# Antibody contacts with an ASCH domain-containing protein

The target is an ASCH domain-containing protein from unclassified Candidatus Gracilibacteria, and the sequence shown may be one domain of it. The site is a short helix and the lysine-rich loop after it, together with nearby strand surface.

Target sequence: MKNEKKVLTLRICGPGFEKLAKGETKYKYREVKSFWETRLFDKKGNPKEYDEIHIINGYKTTSPKAIFEFGGLEGTEEYNGKTCFKIKLGKMLEIQNYDLGK

Starting antibody Fv: VH: QVQLVQSGAEVKKPGASVKVSCKGSGYTFFESTMHWVRQAPGQRLEWIGEIDPLTGEPRYNQKFKGRVTLTVDISASTAYMELSSLRSEDTAVYYCARTGESGYAMGIWGQGTLVTVSS VL: DVVMTQSPLSLPVTPGEPASISCRSSQSVLSGFFGNRLNWYLQKPGQSPQLLIYGASNRASGVPDRFSGSGSGTDFTLKISRVEAEDVGVYYCMQGYEIPDTFGQGTKVEIK

The two are predicted to dock like this:
């Protein structure tokens, strides 16, 4: 068994977590800025490899969290008037701190 | 406006340690990598390392061989650089700088902190 | 470490003259996604460095268009089309391709 996973963490705030928790969200978009550039690429401009992507709705240790396989970076596209990285969510693996019986 | 404010000048003896702080304001602190750069009198700029404030993960210039430690306190919007086992050649102005443009570029710089190491 | 070599190291200019500064890296700094990992900084007397150019050719916000950068791979140039008195200081190139990030020796631009 491997003892550690490479994890990409995204934080969101707002109503979209329910759709994501139901497995209905296939992509997340993040503006092309140095913050996301350094998380998605190494200094040589090669895409970083991740095992999982963790989506956290809020900034508390008790915030709802969904865990997906990392589906990869599918390039950039215009999203909400900005050039954004298109990040694919793979299979949902786990959900924490969230009532799925909704 | 985005601003980085560093702690004040320090005078240290050889063998001591120094910890310089860098407080960020006017932006979301965890969204920008923090770099540390120094400049000895009359010398070129020298990169010390960087830290991802979201994860706390640092990367170091190997020249400092475990003498430097970079940390962050997100709740205080503050980055720290600690340099141990000080030598006279560590006398320099120490800068923090954050990324502000694409391509890992250091776009916003602190005012600098003079560290003087003398017997 | 990647060695960055600037030329000239001292550049006296008359206001209104063009200026040109060369930077050469000991290996290519051309990345896949980011292009050339080459930045230019100006350190005015008594001040912190300020970013002028990133990615070899992109002006940072607020930098006048008299500053331009060019080059690729190992050879880079910063040009000032018409030097002004406030442009005096030391200019550094910097590569961010390999750890550690490294700076050139600096080029001191001063009014003659």
């Amino acid at each position: 068994m491997k003892n550690e996973k490479k994890v990409l963490t995204l934080r969101i705030c707002g109503p979209g977590f329910e759709k994501l928790a139901k497995g209905e969200t296939k992509y997340k978009y993040r503006e092309v800025k140095s913050f996301w550039e350094t998380r998605l690429f190494d200094k040589k401009g090669n895409p970083k490899e991740y095992d999982e992507i963790h989506i956290i709705n809020g900034y508390k240790t008790t915030s709802p969290k969904a865990i997906f396989e990392f589906g990869g970076l599918e390039g950039t596209e215009e999203y909400n008037g900005k050039t954004c990285f298109k990040i694919k969510l793979g299979k949902m693996l786990e959900i924490q701190n969230y009532d799925l019986g909704k | 406006q985005v601003q980085l404010v560093q702690s004040g000048a320090e005078v240290k003896k050889p063998g001591a340690s120094v910890k310089v702080s860098c407080k960020g304001s006017g932006y979301t602190f965890f969204e920008s990598t923090m770099h540390w750069v120094r400049q000895a009198p009359g010398q070129r700029l020298e990169w010390i390392g960087e830290i991802d404030p979201l994860t706390g993960e640092p990367r170091y210039n190997q020249k400092f061989k475990g003498r430097v430690t970079l940390t962050v306190d997100i709740s205080a919007s503050t980055a720290y650089m600690e340099l141990s086992s000080l030598r006279s050649e560590d006398t320099a102005v120490y800068y923090c700088a954050r990324t502000g443009e694409s391509g890992y570029a250091m776009g916003i710089w602190g005012q600098g902190t003079l560290v003087t190491v003398s017997s | 470490d990647v060695v960055m070599t600037q030329s000239p190291l001292s550049l006296p200019v008359t206001p209104g003259e063009p200026a040109s500064i060369s930077c050469r890296s000991s290996q290519s700094v051309l990345s896949g996604f980011f292009g050339n990992r080459l930045n230019w900084y100006l350190q005015k007397p008594g001040q912190s460095p300020q970013l002028l150019i990133y990615g070899a050719s992109n002006r940072a916000s607020g930098v006048p268009d008299r500053f331009s950068g060019s080059g690729s791979g190992t050879d880079f140039t910063l040009k000032i089309s018409r030097v002004e008195a406030e442009d005096v200081g030391v200019y550094y190139c910097m590569q961010g391709y390999e750890i550690p990030d490294t700076f050139g020796q600096g080029t001191k631009v001063e009014i003659k």

All structures and binding outcomes described here are computed predictions, not measurements. The prefixes H: and L: mark the antibody's heavy and light chains, and unprefixed residues belong to the target. Numbering runs sequentially along each chain rather than following an antibody scheme. Each mutant is built from and compared with the parent sequence, the best design up to that point.

## The helix face and the lysine loop

Q: Does the mutant with H:Glu101Leu and L:Ser31Leu retain less affinity than the parent sequence?

A: Yes, it is predicted to retain far less. In the parent, H:Glu101 in CDR-H3 grazes Ser34, and L:Ser31 in CDR-L1 rests against Lys44. The mutant cannot be placed reliably on the target, and this pairing does not separate the effects of the two leucines.

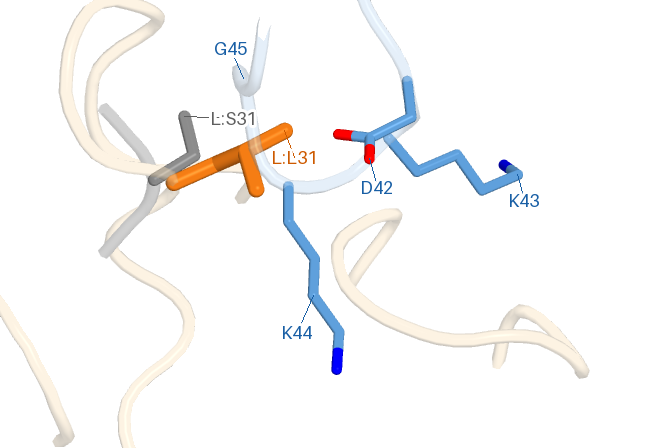
L:Ser31Leu is overlaid on the parent's pose near Lys43, Lys44 and Gly45, with the old side chain gray, the new one orange and target residues blue. In every panel, a dashed line is a polar contact in that particular model; the text counts only contacts that most of the models share.

Q: Would passing over H:Leu54Phe mean missing a better binder?

A: Yes, it is predicted to bind better, and it joins the parent sequence. Both side chains at this CDR-H2 position lie against Phe35 and Arg39 on the helix. An aromatic ring may fit better against a neighbouring ring and arginine's flat end. The gain comes despite H:Arg59 losing its packing with Lys43.

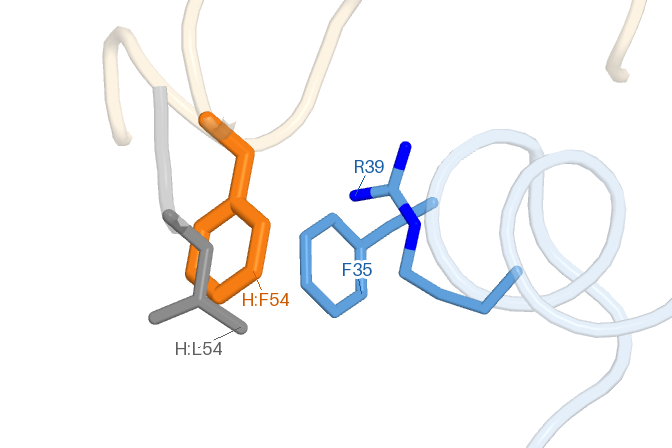
H:Leu54Phe is shown beside Phe35 and Arg39.

Q: Would you keep L:Phe33Met or drop it?

A: Drop it; predicted binding suffers badly. This CDR-L1 phenylalanine nestles against Phe41, Gly45 and Phe85, with a backbone hydrogen bond to Gly45. The methionine mutant has no dependable bound model, suggesting that a flexible hydrophobic chain cannot stand in for the ring.

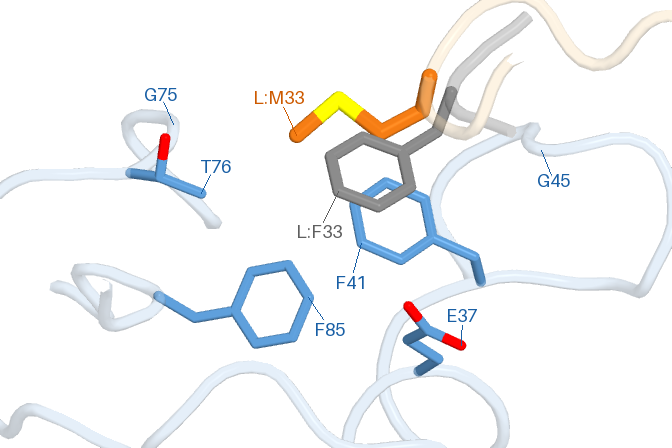
L:Phe33Met is shown with Phe41, Gly45, Thr76 and Phe85.

Q: Is it true that the mutant with L:Ile99Ala and L:Asp101Gly binds more poorly than the parent sequence?

A: Yes, its computed binding is far poorer. Both CDR-L3 residues engage Lys43, the isoleucine by packing and the aspartate through a salt bridge. The replacements remove nonpolar surface and a complementary charge together, and no convincing complex emerges. Either loss, or both, could be responsible.

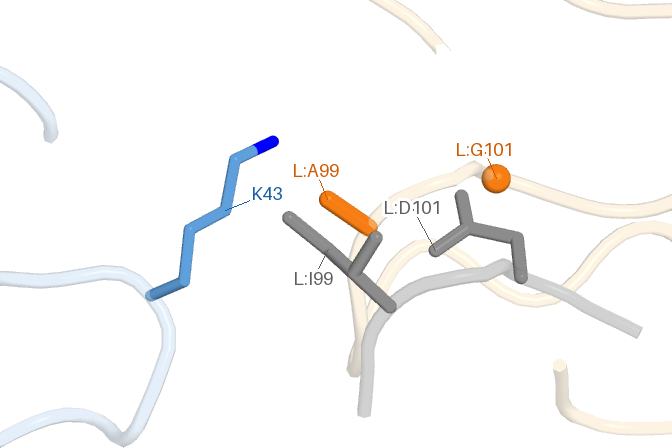
L:Ile99Ala and L:Asp101Gly are shown around Lys43.

Q: What does L:Ser31Trp do to the strength of the complex?

A: It greatly weakens the modelled complex. The small serine sits against Lys44, whereas the tryptophan mutant has no reliable placement. An indole may be too bulky this close to the target loop.

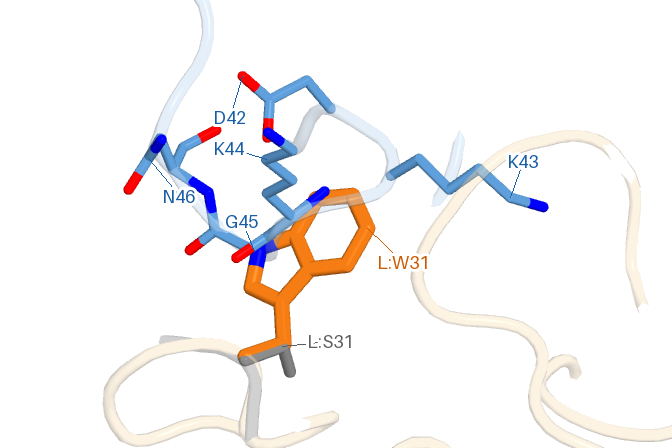
L:Ser31Trp is overlaid on the parent's pose beside the target loop from Asp42 to Asn46.

Q: How would you rate H:Tyr104Met as a modification?

A: Most likely beneficial: predicted binding improves, and the replacement is carried forward. This CDR-H3 tyrosine contacts Thr38, Phe41, Asp42 and Lys43 in the starting model, but in the current parent it only brushes Glu37. Methionine packs against Glu37, perhaps because its flexible chain follows the glutamate's nonpolar stem. Elsewhere, H:Glu101 gains a backbone hydrogen bond with Ser34, and L:Glu98 gains packing against Lys44.

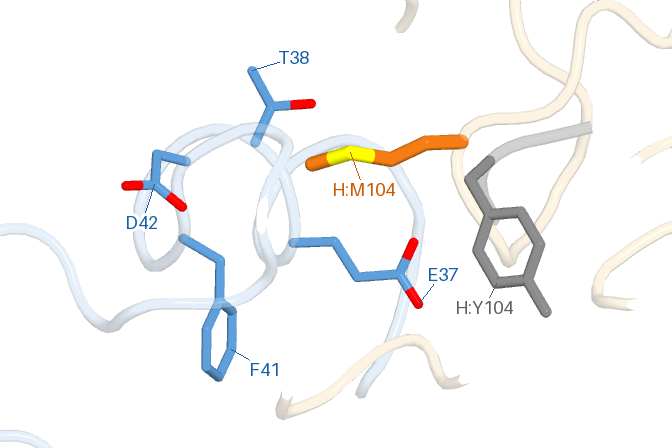
H:Tyr104Met is shown with Glu37, Thr38, Phe41 and Asp42.

## The light chain around target Lys44

Q: Does L:Tyr97Thr retain less affinity than the parent sequence?

A: No, predicted affinity is about the same, so the parent stands. Threonine preserves this CDR-L3 position's contact with Lys44, although L:Glu98 stops packing there. The aromatic ring appears dispensable.

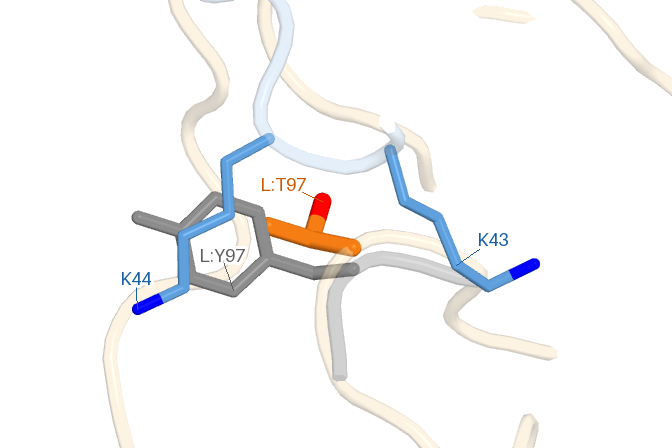
L:Tyr97Thr is shown beside Lys43 and Lys44.

Q: Would leaving out L:Gly32Gln mean missing a better binder?

A: No, drop it; predicted binding declines. The CDR-L1 glycine forms a backbone-to-backbone hydrogen bond with Lys44. Glutamine makes no lasting target contact, and neighbouring L:Ser31 loses its packing on that lysine. Glycine probably permits a backbone shape or close approach that glutamine hinders.

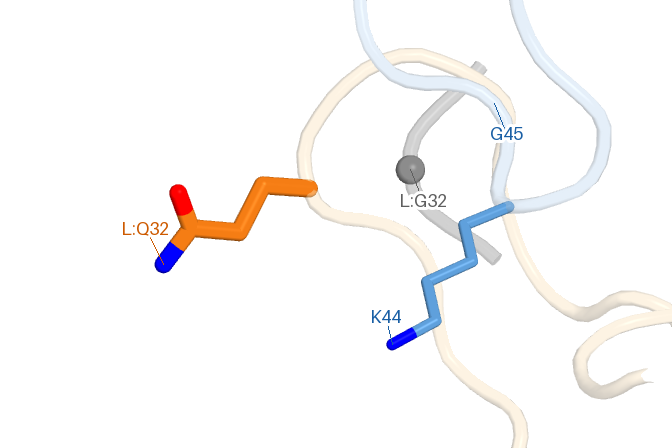
L:Gly32Gln is shown with Lys44 and Gly45.

Q: Would you keep L:Tyr97Leu or drop it?

A: Either way; computed binding hardly shifts, and the parent keeps tyrosine. Like threonine, leucine still leans on Lys44 while the packing from L:Glu98 disappears. Quite different uncharged side chains seem able to supply this contact.

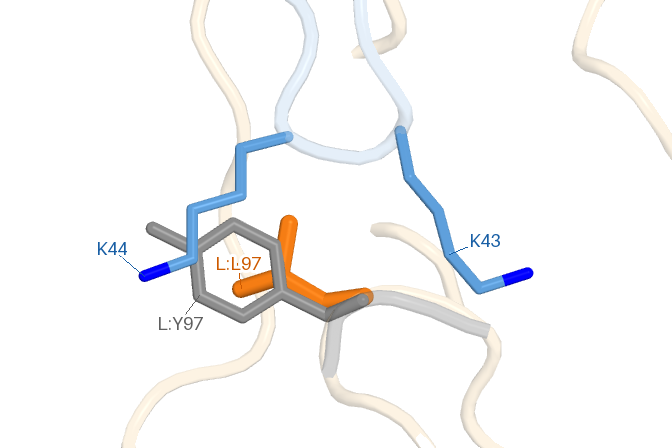
L:Tyr97Leu is shown next to Lys43 and Lys44.

Q: Is it true that L:Ser31Asp binds more poorly than the parent sequence?

A: Yes, it is predicted to bind far more poorly. An acid might seem a natural partner for Lys44, which the serine touches, yet the mutant finds no trustworthy bound arrangement. Taken with tryptophan and the leucine-containing pair, this suggests a tight spot suited to a small, neutral residue.

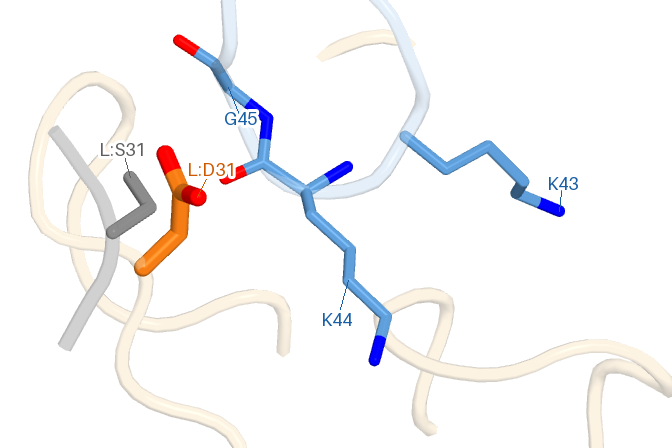
L:Ser31Asp is shown with Lys43, Lys44 and Gly45.

## The helix and its neighbouring surfaces

Q: What does H:Gly100Glu do to the strength of the complex?

A: Nothing notable is predicted, and the parent is unchanged. The CDR-H3 glycine only skims Ser34, whereas glutamate makes a backbone hydrogen bond to it, and H:Met104 also comes to rest there. However, H:Thr99 loses its hydrogen bond to Ser34, and L:Ser31 its packing with Lys44. The gains and losses plausibly cancel.

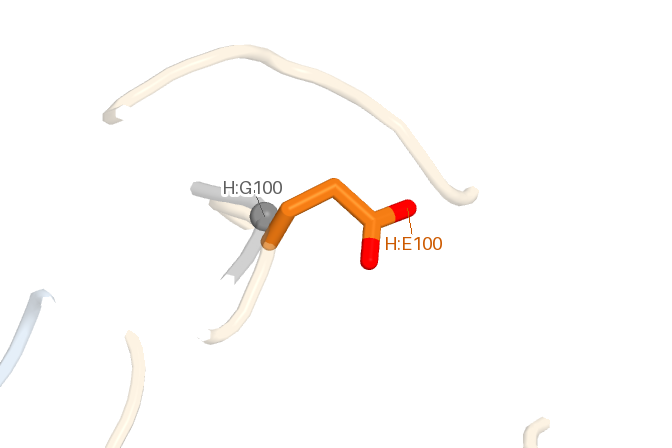
H:Gly100Glu is shown with no target residue near enough to be drawn.

Q: How would you rate H:Phe54Val combined with L:Tyr97Glu?

A: Most likely harmful, with a large predicted loss. Valine still touches Phe35 and Arg39, and glutamate still touches Lys44, but L:Ser31 and L:Glu98 no longer pack against that lysine. Valine may cover the helix less well, or the new acid may repel adjacent L:Glu98. Neither replacement is tested alone, so the cause stays open.

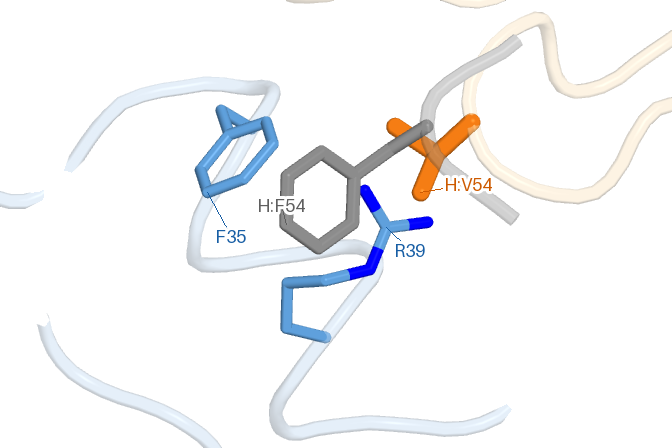
H:Phe54Val is shown beside Phe35 and Arg39.

Q: Does H:Gly103Asp retain less affinity than the parent sequence?

A: Yes, it is expected to retain less. This CDR-H3 glycine makes a backbone hydrogen bond to Glu37, while aspartate holds no stable contact, perhaps because the two acids repel or the loop needs glycine's flexibility. H:Thr99 also loses its bond to Ser34, and L:Glu98 its packing with Lys44. New Ser34 contacts from H:Gly100, H:Glu101 and H:Met104 apparently do not compensate.

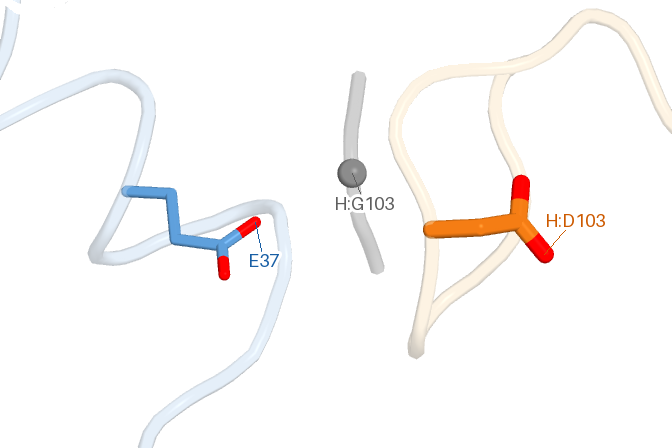
H:Gly103Asp is shown with Glu37.

Q: Would passing over L:Phe33Tyr mean missing a better binder?

A: No, modelled binding is about the same, and phenylalanine stays. Tyrosine keeps the contacts with Phe41, Gly45 and Phe85, gives up one with Thr76, and adds packing and a hydrogen bond with Glu37. Meanwhile, H:Met104 loses its Glu37 packing and H:Glu101 its backbone bond with Ser34. Set beside the methionine result at this position, this points to the ring as the important feature.

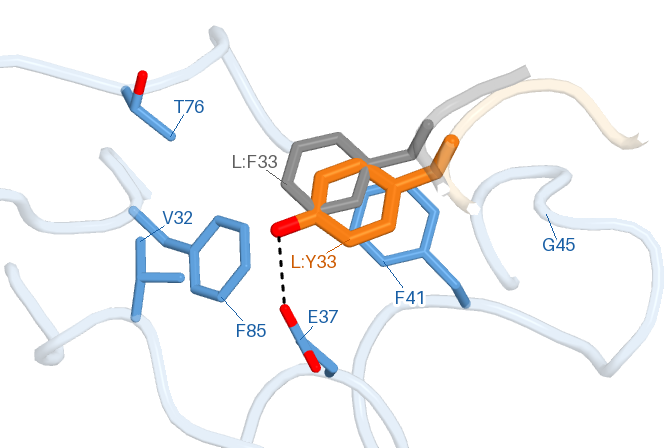
L:Phe33Tyr is shown with Glu37, Phe41, Gly45, Thr76 and Phe85.

Q: Would you keep H:Phe54Tyr or drop it?

A: Either way; predicted binding is comparable, so the parent stands. Tyrosine lies against Phe35 and Arg39 just as phenylalanine does. The ring seems to do the work, with the hydroxyl adding no new interaction.

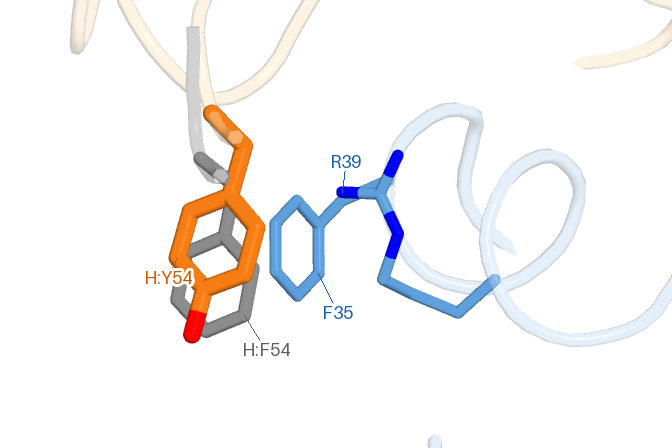
H:Phe54Tyr is shown next to Phe35 and Arg39.

Q: Is it true that the mutant with H:Ser32Tyr and H:Ser102Val binds more poorly than the parent sequence?

A: No, it is predicted to bind more strongly, and both replacements are kept. In CDR-H1, H:Ser32 has no persistent target contact, whereas tyrosine reaches Ser34. In CDR-H3, H:Ser102 only grazes Glu37, whereas valine settles against the target's Val32. H:Glu31 also gains a backbone hydrogen bond with Phe35, while L:Glu98 loses its packing with Lys44 but keeps the salt bridge. The larger side chains probably cover more surface near the start of the helix, though neither can be credited alone.

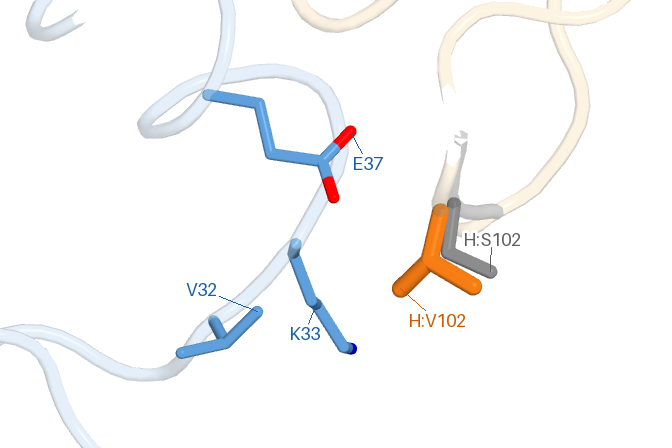
H:Ser102Val is shown with Val32, Lys33 and Glu37.

## The whole interface

The top-ranked design in this series carries H:Ser32Tyr, H:Leu54Phe, H:Ser102Val and H:Tyr104Met, with the light chain unchanged. It is predicted to bind far better than the start, and confidence in its modelled interface is moderate.

Final sequence: VH: QVQLVQSGAEVKKPGASVKVSCKGSGYTFFEYTMHWVRQAPGQRLEWIGEIDPFTGEPRYNQKFKGRVTLTVDISASTAYMELSSLRSEDTAVYYCARTGEVGMAMGIWGQGTLVTVSS VL: DVVMTQSPLSLPVTPGEPASISCRSSQSVLSGFFGNRLNWYLQKPGQSPQLLIYGASNRASGVPDRFSGSGSGTDFTLKISRVEAEDVGVYYCMQGYEIPDTFGQGTKVEIK

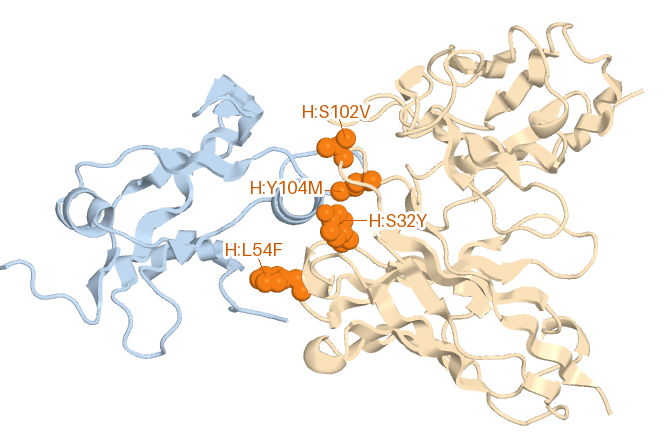
The whole final complex shows the target in pale blue, the antibody in pale orange and the side chains that differ from the start as orange spheres.

Along the helix, the predictions favor an aromatic ring at H:54 against Phe35 and Arg39, with glycine at H:103 and methionine at H:104 facing Glu37. They also favor H:Tyr32 and H:Val102 as a pair, covering Ser34 and Val32. The salt bridges from H:Asp52 to Arg39, H:Glu50 to Lys43 and L:Glu98 to Lys44 appear in both the starting and final models, though no mutant tests them directly.

At the lysine loop, the predictions favor small L:Ser31 and L:Gly32 beside Lys44, phenylalanine or tyrosine at L:33 against Phe41 and Phe85, and the nonpolar and acidic pairing of L:Ile99 and L:Asp101 around Lys43. Position L:97 accepts tyrosine, threonine or leucine.

The predictions argue against bulk or negative charge at L:31, glutamine at L:32, methionine at L:33 and aspartate at H:103. They also disfavor trimming L:Ile99 and L:Asp101 together, or combining valine at H:54 with glutamate at L:97. Even beside the target's lysines, an added acid is no assurance of better predicted binding.